# Side-chain replacements in a minibinder for peptide deformylase

The starting design is a 70-residue helical minibinder that rests its second and third helices and its tail against peptide deformylase from Pseudothermotoga lettingae. Every structure and effect on binding described here is computed, not measured.

Target sequence: MVKKIRLLGDPVLRKKSKNVERVDETTISLIKDLFETMYATDGIGLAAPQIGVSLRIFVMDDGKPRVFINPEIIYKSEEKEIAEEGCLSVPEVFEDVERSKEVTVRYMNEHGEEVEESFVDYSARVVQHEYDHLQGVLFIDLIPSSRRFAIRKKLIEIVRQSQKTDYAERP

Starting design: MSDEEKVAELAREEREEFIKNNPDISEEDKKILEEHLEEAVESAKGDQELFKEAADHAIRLTFEGEKFKI

Computed backbone of the complex, before any changes:
Amino acid sequence: MVKKIRLLGDPVLRKKSKNVERVDETTISLIKDLFETMYATDGIGLAAPQIGVSLRIFVMDDGKPRVFINPEIIYKSEEKEIAEEGCLSVPEVFEDVERSKEVTVRYMNEHGEEVEESFVDYSARVVQHEYDHLQGVLFIDLIPSSRRFAIRKKLIEIVRQSQKTDYAERP
Amino acid sequence: MSDEEKVAELAREEREEFIKNNPDISEEDKKILEEHLEEAVESAKGDQELFKEAADHAIRLTFEGEKFKI
Repeated sequence: MVKKIRLLGDPVLRKKSKNVERVDETTISLIKDLFETMYATDGIGLAAPQIGVSLRIFVMDDGKPRVFINPEIIYKSEEKEIAEEGCLSVPEVFEDVERSKEVTVRYMNEHGEEVEESFVDYSARVVQHEYDHLQGVLFIDLIPSSRRFAIRKKLIEIVRQSQKTDYAERP
Repeated sequence: MSDEEKVAELAREEREEFIKNNPDISEEDKKILEEHLEEAVESAKGDQELFKEAADHAIRLTFEGEKFKI
């Protein structure tokens, strides 16, 4: 099911997400929701907190669909790259963010198997961005304070949208 | 026919249609296309609509230069 993207201002985006203890039918249903929501919104990655679920799961499709359950970044290169990022939870905001050029991630896949995999360049950027969501971190936390001040009106508008949407989305 | 077999058939049809519409496609790009479609089949777990979304995503990202949000 395509889920509503939670916006900046929603407390779920600021929580540290909980580990998944078992890959069960509920977990599989969530993974499907994440992929469907990601594709419907033209995303390359999506984290469970972004659809209101405080669990350590994100999905990515950089040409290969992957599920990351309980991910842990076990290596970050000293070499870094600055490039533009955006986020479905912070609409219409694009800012340059410094990320490690290579990361190695230890994670569990949808079959419950432990995987250790390295990512470079754009895919490494996506992994770090989505991993941060599980820590309650948004990319706007990583930009210079002068840039955050410059875009503050837009950020306030998004927070207001988030609060109004919560009332309108009542079942 | 199982749901997974139906998705596998959709993948073969997508491959054939893409090649038909791109007659100058290299052998290397044909392999990349096939790999992406196989990954989409595996990810879809028999869900035809999810397969179509994953396949479209991979084609747009790989062959059409689409820029997606993080």

The binder's second helix follows the target loop from Gly63 to Pro65, while its third gathers around target Tyr39. Between them, binder Lys45 and Asp47 form salt bridges with target Glu110 and Lys32. The tail ends with Ile70 in a pocket that includes target Tyr122, Val126 and His129.

Each design below modifies the template, meaning the best design so far.

Design 1. Checked in silico, F68W with I70W looks like a large downgrade. In the template, binder Phe68 lies against target Asp42 and Gly43, and Ile70 occupies the pocket. The variant cannot be placed reliably, perhaps because the tryptophans need too much room.

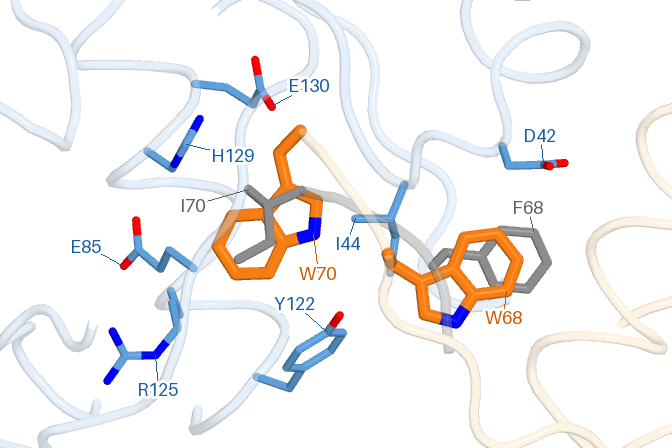
F68W and I70W near target Asp42, Tyr122 and His129, with old side chains gray, new ones orange and target residues blue. The close-ups each come from a single predicted structure, whose polar contacts are dashed; the text follows the consensus of the predictions, so the two can differ.

Design 2. The E39Y and I70M variant is predicted to bind far more tightly, and becomes the template. Binder Tyr39 keeps the glutamate's contact with target Lys64. Met70 gives up target Ile44, which binder Leu61 picks up, and gains a backbone hydrogen bond with target Gly86. Binder His36 loses its hydrogen bond to target Gly63. Flexible methionine may seat the tail better, though either replacement could be responsible.

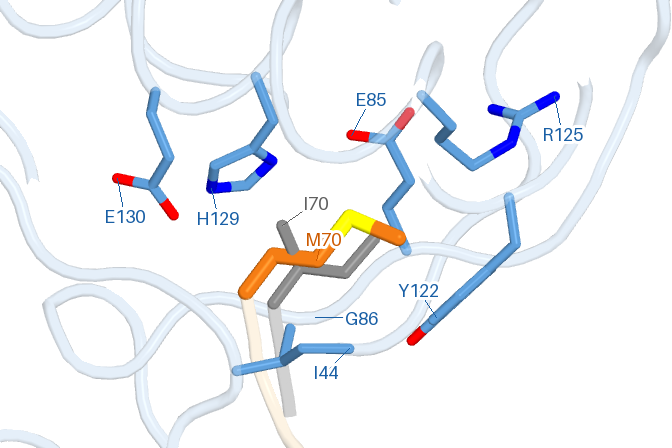
I70M among target Ile44, Gly86, Tyr122 and His129.

Design 3. With D47Y and E53Y in place, expected binding is far looser, and no dependable pose emerges. Tyrosine cannot reproduce binder Asp47's salt bridge with target Lys32, and a ring may fit poorly where binder Glu53 meets target Tyr39.

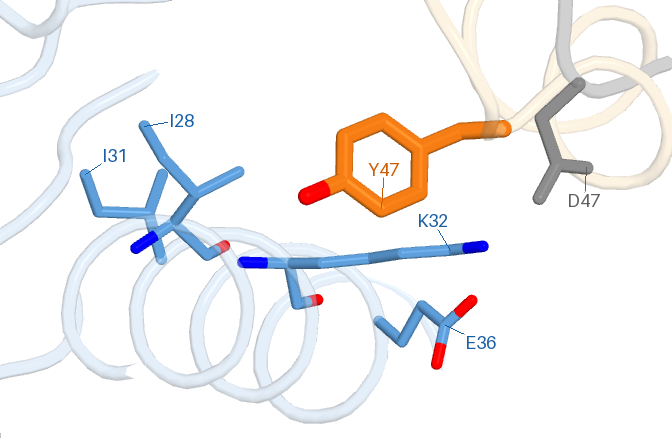
D47Y laid onto the template's pose, near target Lys32 and Glu36.

Design 4. On computation, H36R with Y39L looks like an upgrade, and both carry forward. Binder Arg36 still lies against target Gly63 and Leu39 against target Lys64, while binder Leu61 leaves target Ile44. These contacts do not explain the gain.

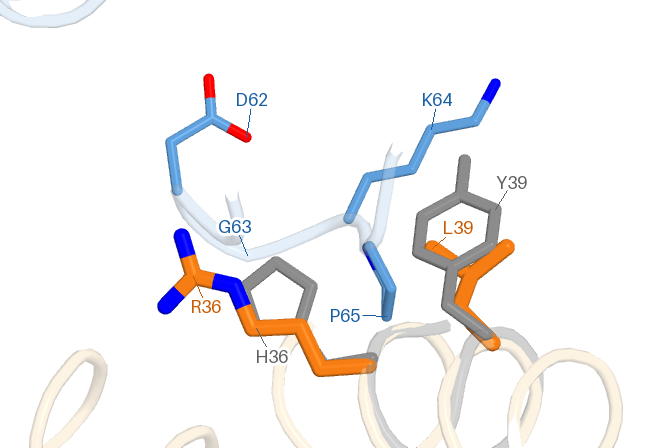
H36R and Y39L along target Asp62 to Pro65.

Design 5. The S43L and A54L variant is expected to bind much less tightly than the template. The small binder residues Ser43 and Ala54 sit against target Pro65 and Tyr39, respectively. Paired leucines may crowd this face, but the variant's position is too uncertain to tell.

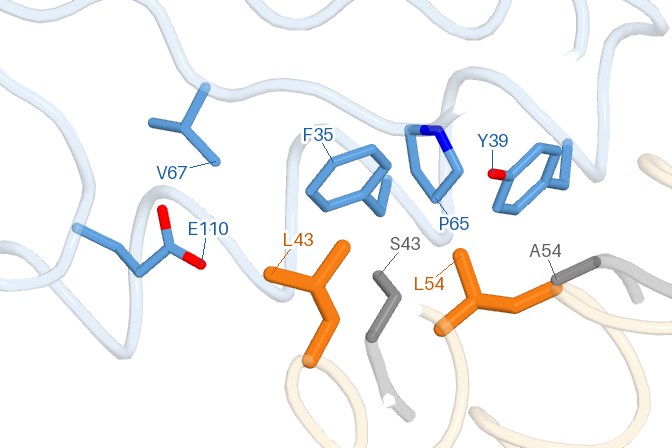
S43L and A54L near target Phe35, Tyr39 and Pro65.

Design 6. Once D47S and K67I are made, predicted binding weakens sharply. Binder Asp47's salt bridge to target Lys32 disappears, as do binder Lys67's bridge to target Glu84 and its contact with Phe94. Neither new residue engages the target steadily, so lost charge pairing is a likely cause.

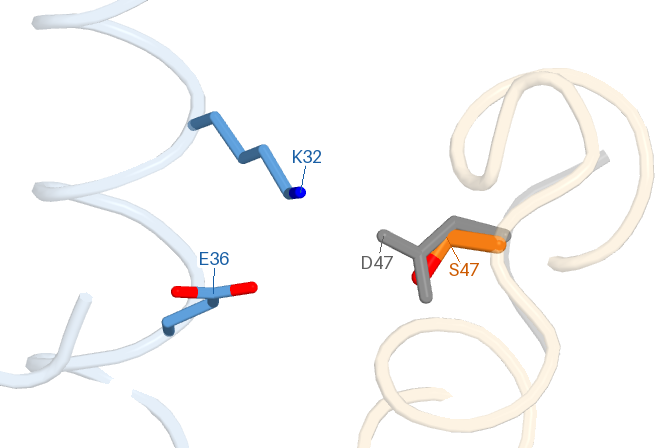
D47S beside target Lys32 and Glu36.

Design 7. Modelled together, D47W and M70F look like a major downgrade, with no trustworthy pose. Tryptophan removes the charge facing target Lys32, and rigid phenylalanine may not follow methionine's path between target Tyr122 and His129.

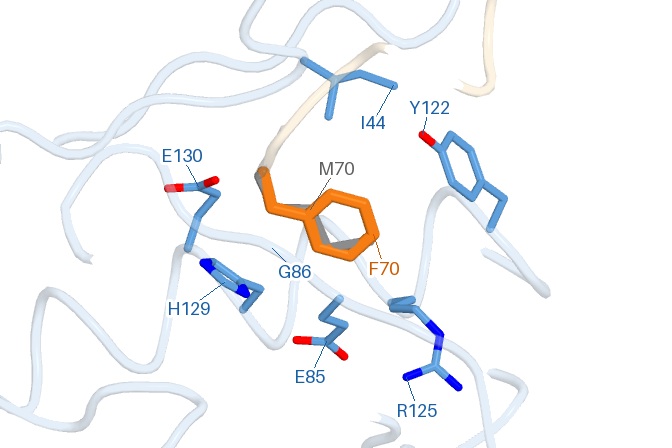
M70F among target Gly86, Tyr122 and His129.

Design 8. The E53D and A54E variant should, by prediction, bind far less tightly. Binder Glu53 and Ala54 both lean on target Tyr39, whereas the variant finds no convincing placement. Shortening one side chain and charging the other plausibly gives that ring a poorer surface to rest on.

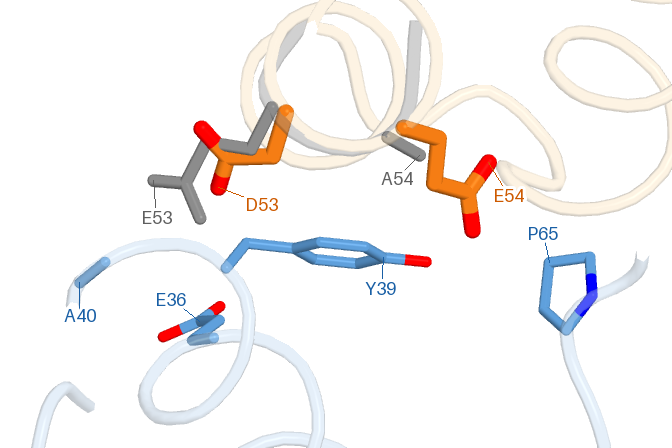
E53D and A54E around target Glu36, Tyr39 and Ala40.

Design 9. Given H57R and K67P, the binder is predicted to hold on much more loosely, and its pose is unresolved. In the template, His57 touches target Tyr39 and hydrogen-bonds to the backbone of target Asp61, a geometry that arginine may miss. Proline removes the charge paired with target Glu84 and may constrain the tail.

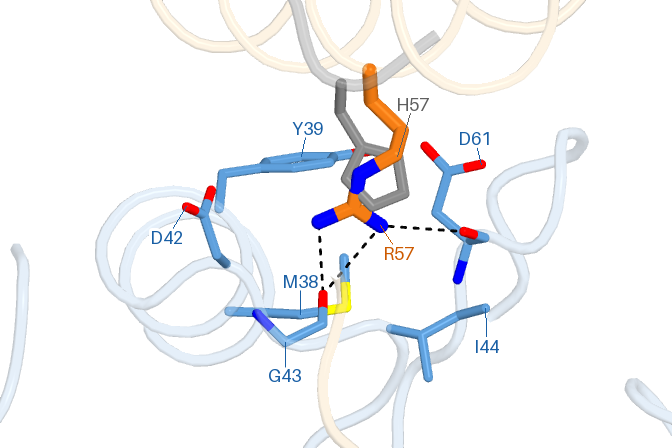
H57R near target Tyr39, Asp42 and Asp61.

Design 10. Checked in silico, L39Y with E53M looks like an upgrade, making this the new template. Binder Tyr39 reaches target Pro65 as well as Lys64, and Met53 extends beyond target Tyr39 to Glu36 and Ala40. Broader packing at either position could account for the improvement.

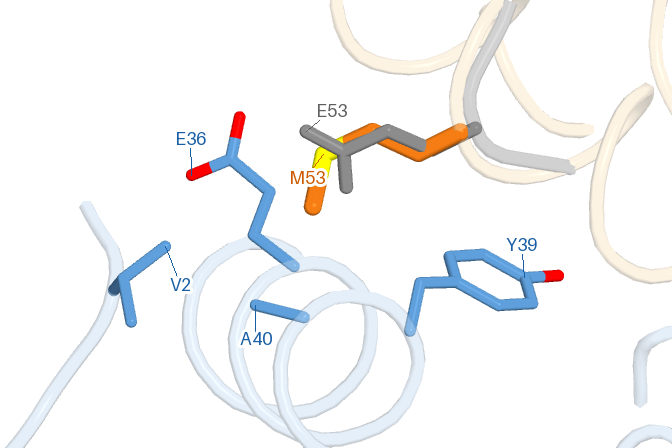
E53M beside target Glu36, Tyr39 and Ala40.

Design 11. The S43N and A54R variant is expected to bind far more weakly. Binder Asn43 stays on target Pro65, while Arg54 adds contact with target Phe35 and a hydrogen bond to target Tyr39. The contacts alone do not explain the drop, though confining a charge among aromatic rings may be costly.

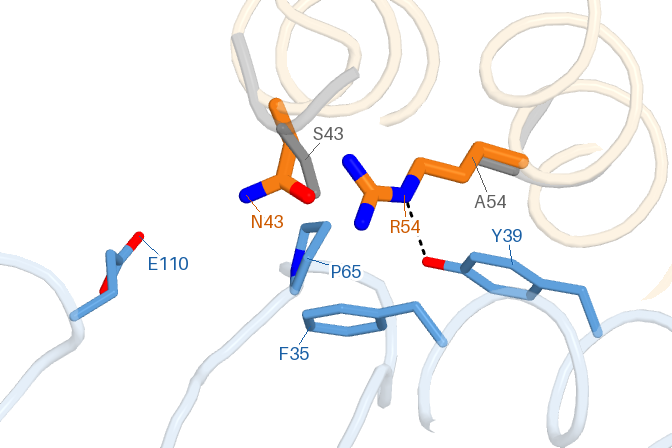
S43N and A54R near target Phe35, Tyr39 and Pro65.

Design 12. With K45F and L50Y installed, modelled binding loosens. Binder Tyr50 spreads from target Tyr39 onto Lys32, Phe35 and Glu36, but Phe45 forfeits the salt bridge to target Glu110. Binder Ser43 and Met53 also lose target Pro65 and Ala40, respectively. The losses apparently outweigh the added packing.

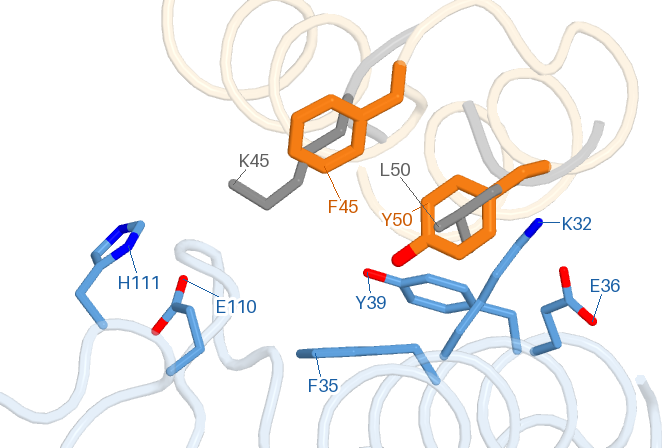
K45F and L50Y with target Phe35, Tyr39 and Glu110.

Design 13. On computation, K45L with F68A looks like a downgrade. Binder Leu45 trades the bridge to target Glu110 for contact with Ile28. Where binder Phe68 covers target Asp42, Gly43 and Ile44, alanine only grazes Tyr122, and binder Met70 loses that tyrosine. Both the charge and the ring may matter.

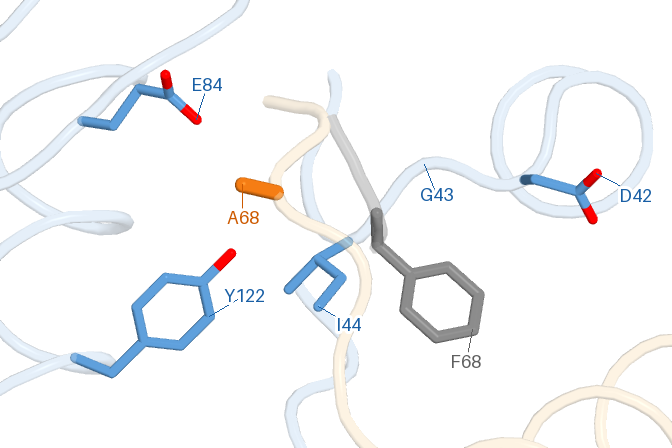
F68A near target Asp42, Gly43, Ile44 and Tyr122.

Design 14. The K67Y and M70Q variant is predicted to bind less tightly. Binder Tyr67 loses the salt bridge to target Glu84. Gln70 adds hydrogen bonds to target Gly86 and Tyr122 but no longer nestles against Tyr122 or Arg125, so polar contacts may be a poor exchange for methionine's packing.

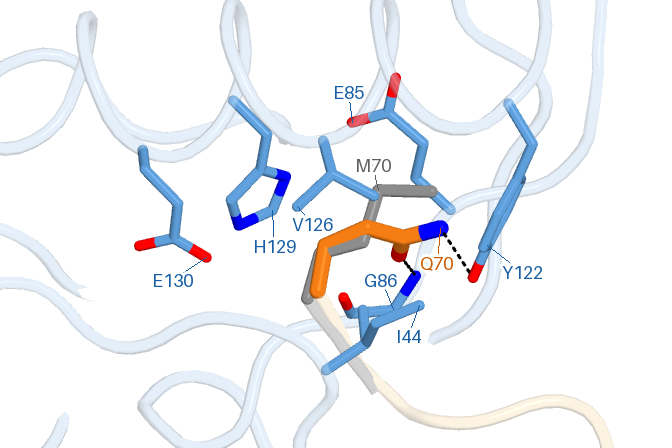
M70Q among target Gly86, Tyr122, Val126 and His129.

Design 15. Once A54M and L61F are made, the binder is expected to bind about as before, so the template stays. Binder Met54 adds target Phe35 and Pro65, and Phe61 adds target Ile44 and Tyr122, while binder Tyr39 loses Pro65. There seems to be room for larger nonpolar residues here, without a net benefit.

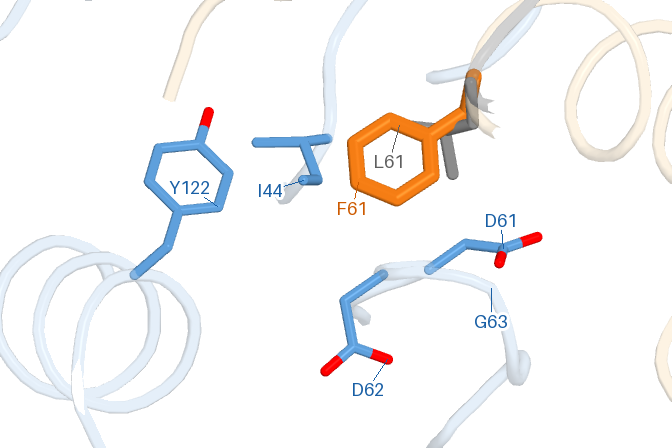
L61F near target Ile44, Asp62 and Tyr122.

Design 16. Modelled together, E13K and M53R look like a downgrade. Binder position 13 has no lasting target contact in either form. Arg53 keeps target Tyr39 but loses Glu36 and Ala40, suggesting that methionine suits this patch better, although an indirect effect of Lys13 remains possible.

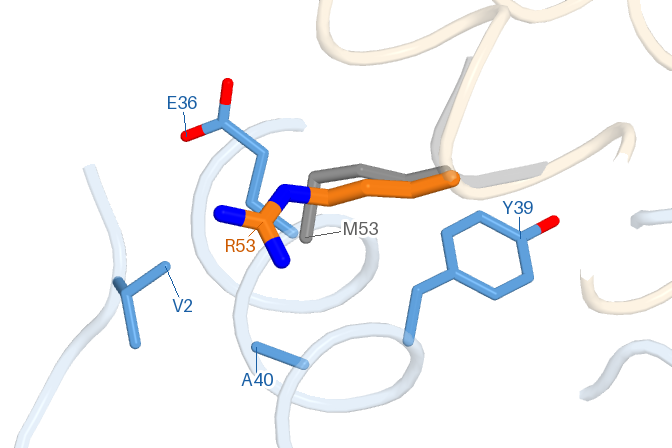
M53R beside target Glu36, Tyr39 and Ala40.

Design 17. The Y39I and L61N variant is predicted to bind far less tightly. Binder Ile39 retains target Pro65 but loses Lys64, and Asn61 leaves target Asp62, merely brushing Ile44 and Asp61. Binder His57 shifts its hydrogen bond from target Asp61 to Gly43. Together, these changes suggest a disturbed fit along the target loop.

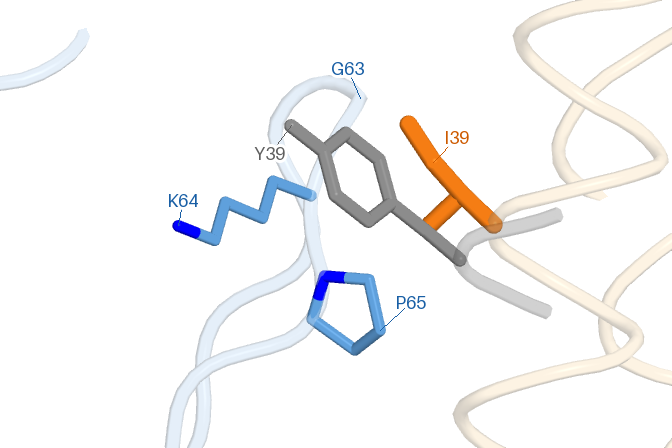
Y39I beside target Gly63, Lys64 and Pro65.

Design 18. With I19L and R36I in place, computed binding is about the same, and the template is kept. Binder position 19 makes no stable target contact either way. Ile36 only skims target Gly63, where arginine rests, while binder Leu61 regains target Ile44. Arginine therefore seems dispensable here.

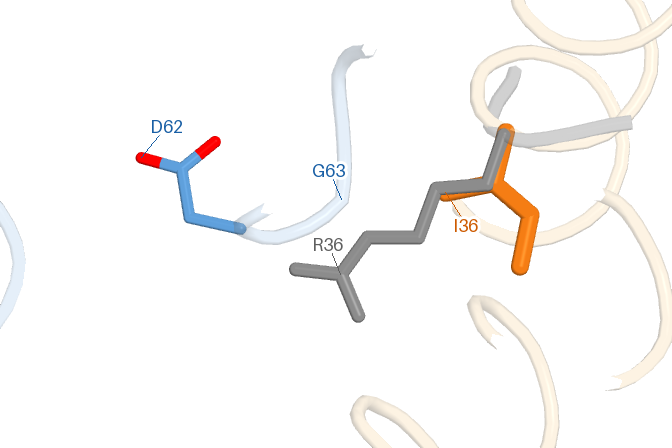
R36I beside target Asp62 and Gly63.

The best design overall is design 10, which differs from the start by H36R, E39Y, E53M and I70M. Its interface is modelled with confidence, and it is predicted to bind far better than the starting design.

Final sequence: MSDEEKVAELAREEREEFIKNNPDISEEDKKILEERLEYAVESAKGDQELFKMAADHAIRLTFEGEKFKM

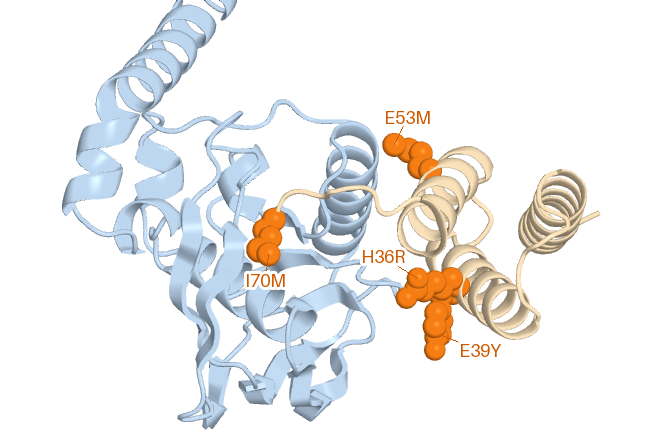
The whole final complex, with the target pale blue, the binder pale orange and side chains that differ from the start as orange spheres.

What does this target want from a binder? Because the replacements come in pairs, preferences at single positions are inferences. In the binder's tail, the predictions favor flexible, nonpolar methionine at 70 over large rings or glutamine. They also favor phenylalanine at 68, next to the backbone hydrogen bonds that binder Lys69 makes with target Asp42 and Ile44.

Around target Tyr39, the favored binder residues are Leu50, Met53, His57 and Ala54, with methionine also tolerated at 54. Along the target loop from Asp62 to Pro65, they are binder Tyr39 (leucine also appears in an improved design), a small Ser43 and a hydrophobic residue at 61. Binder position 36 looks more permissive.

Finally, the predictions favor keeping binder Lys45, Asp47 and Lys67 opposite target Glu110, Lys32 and Glu84. They argue against trading those salt bridges for hydrophobic bulk, placing a charge at binder position 54, or enlarging positions 43 and 54 together.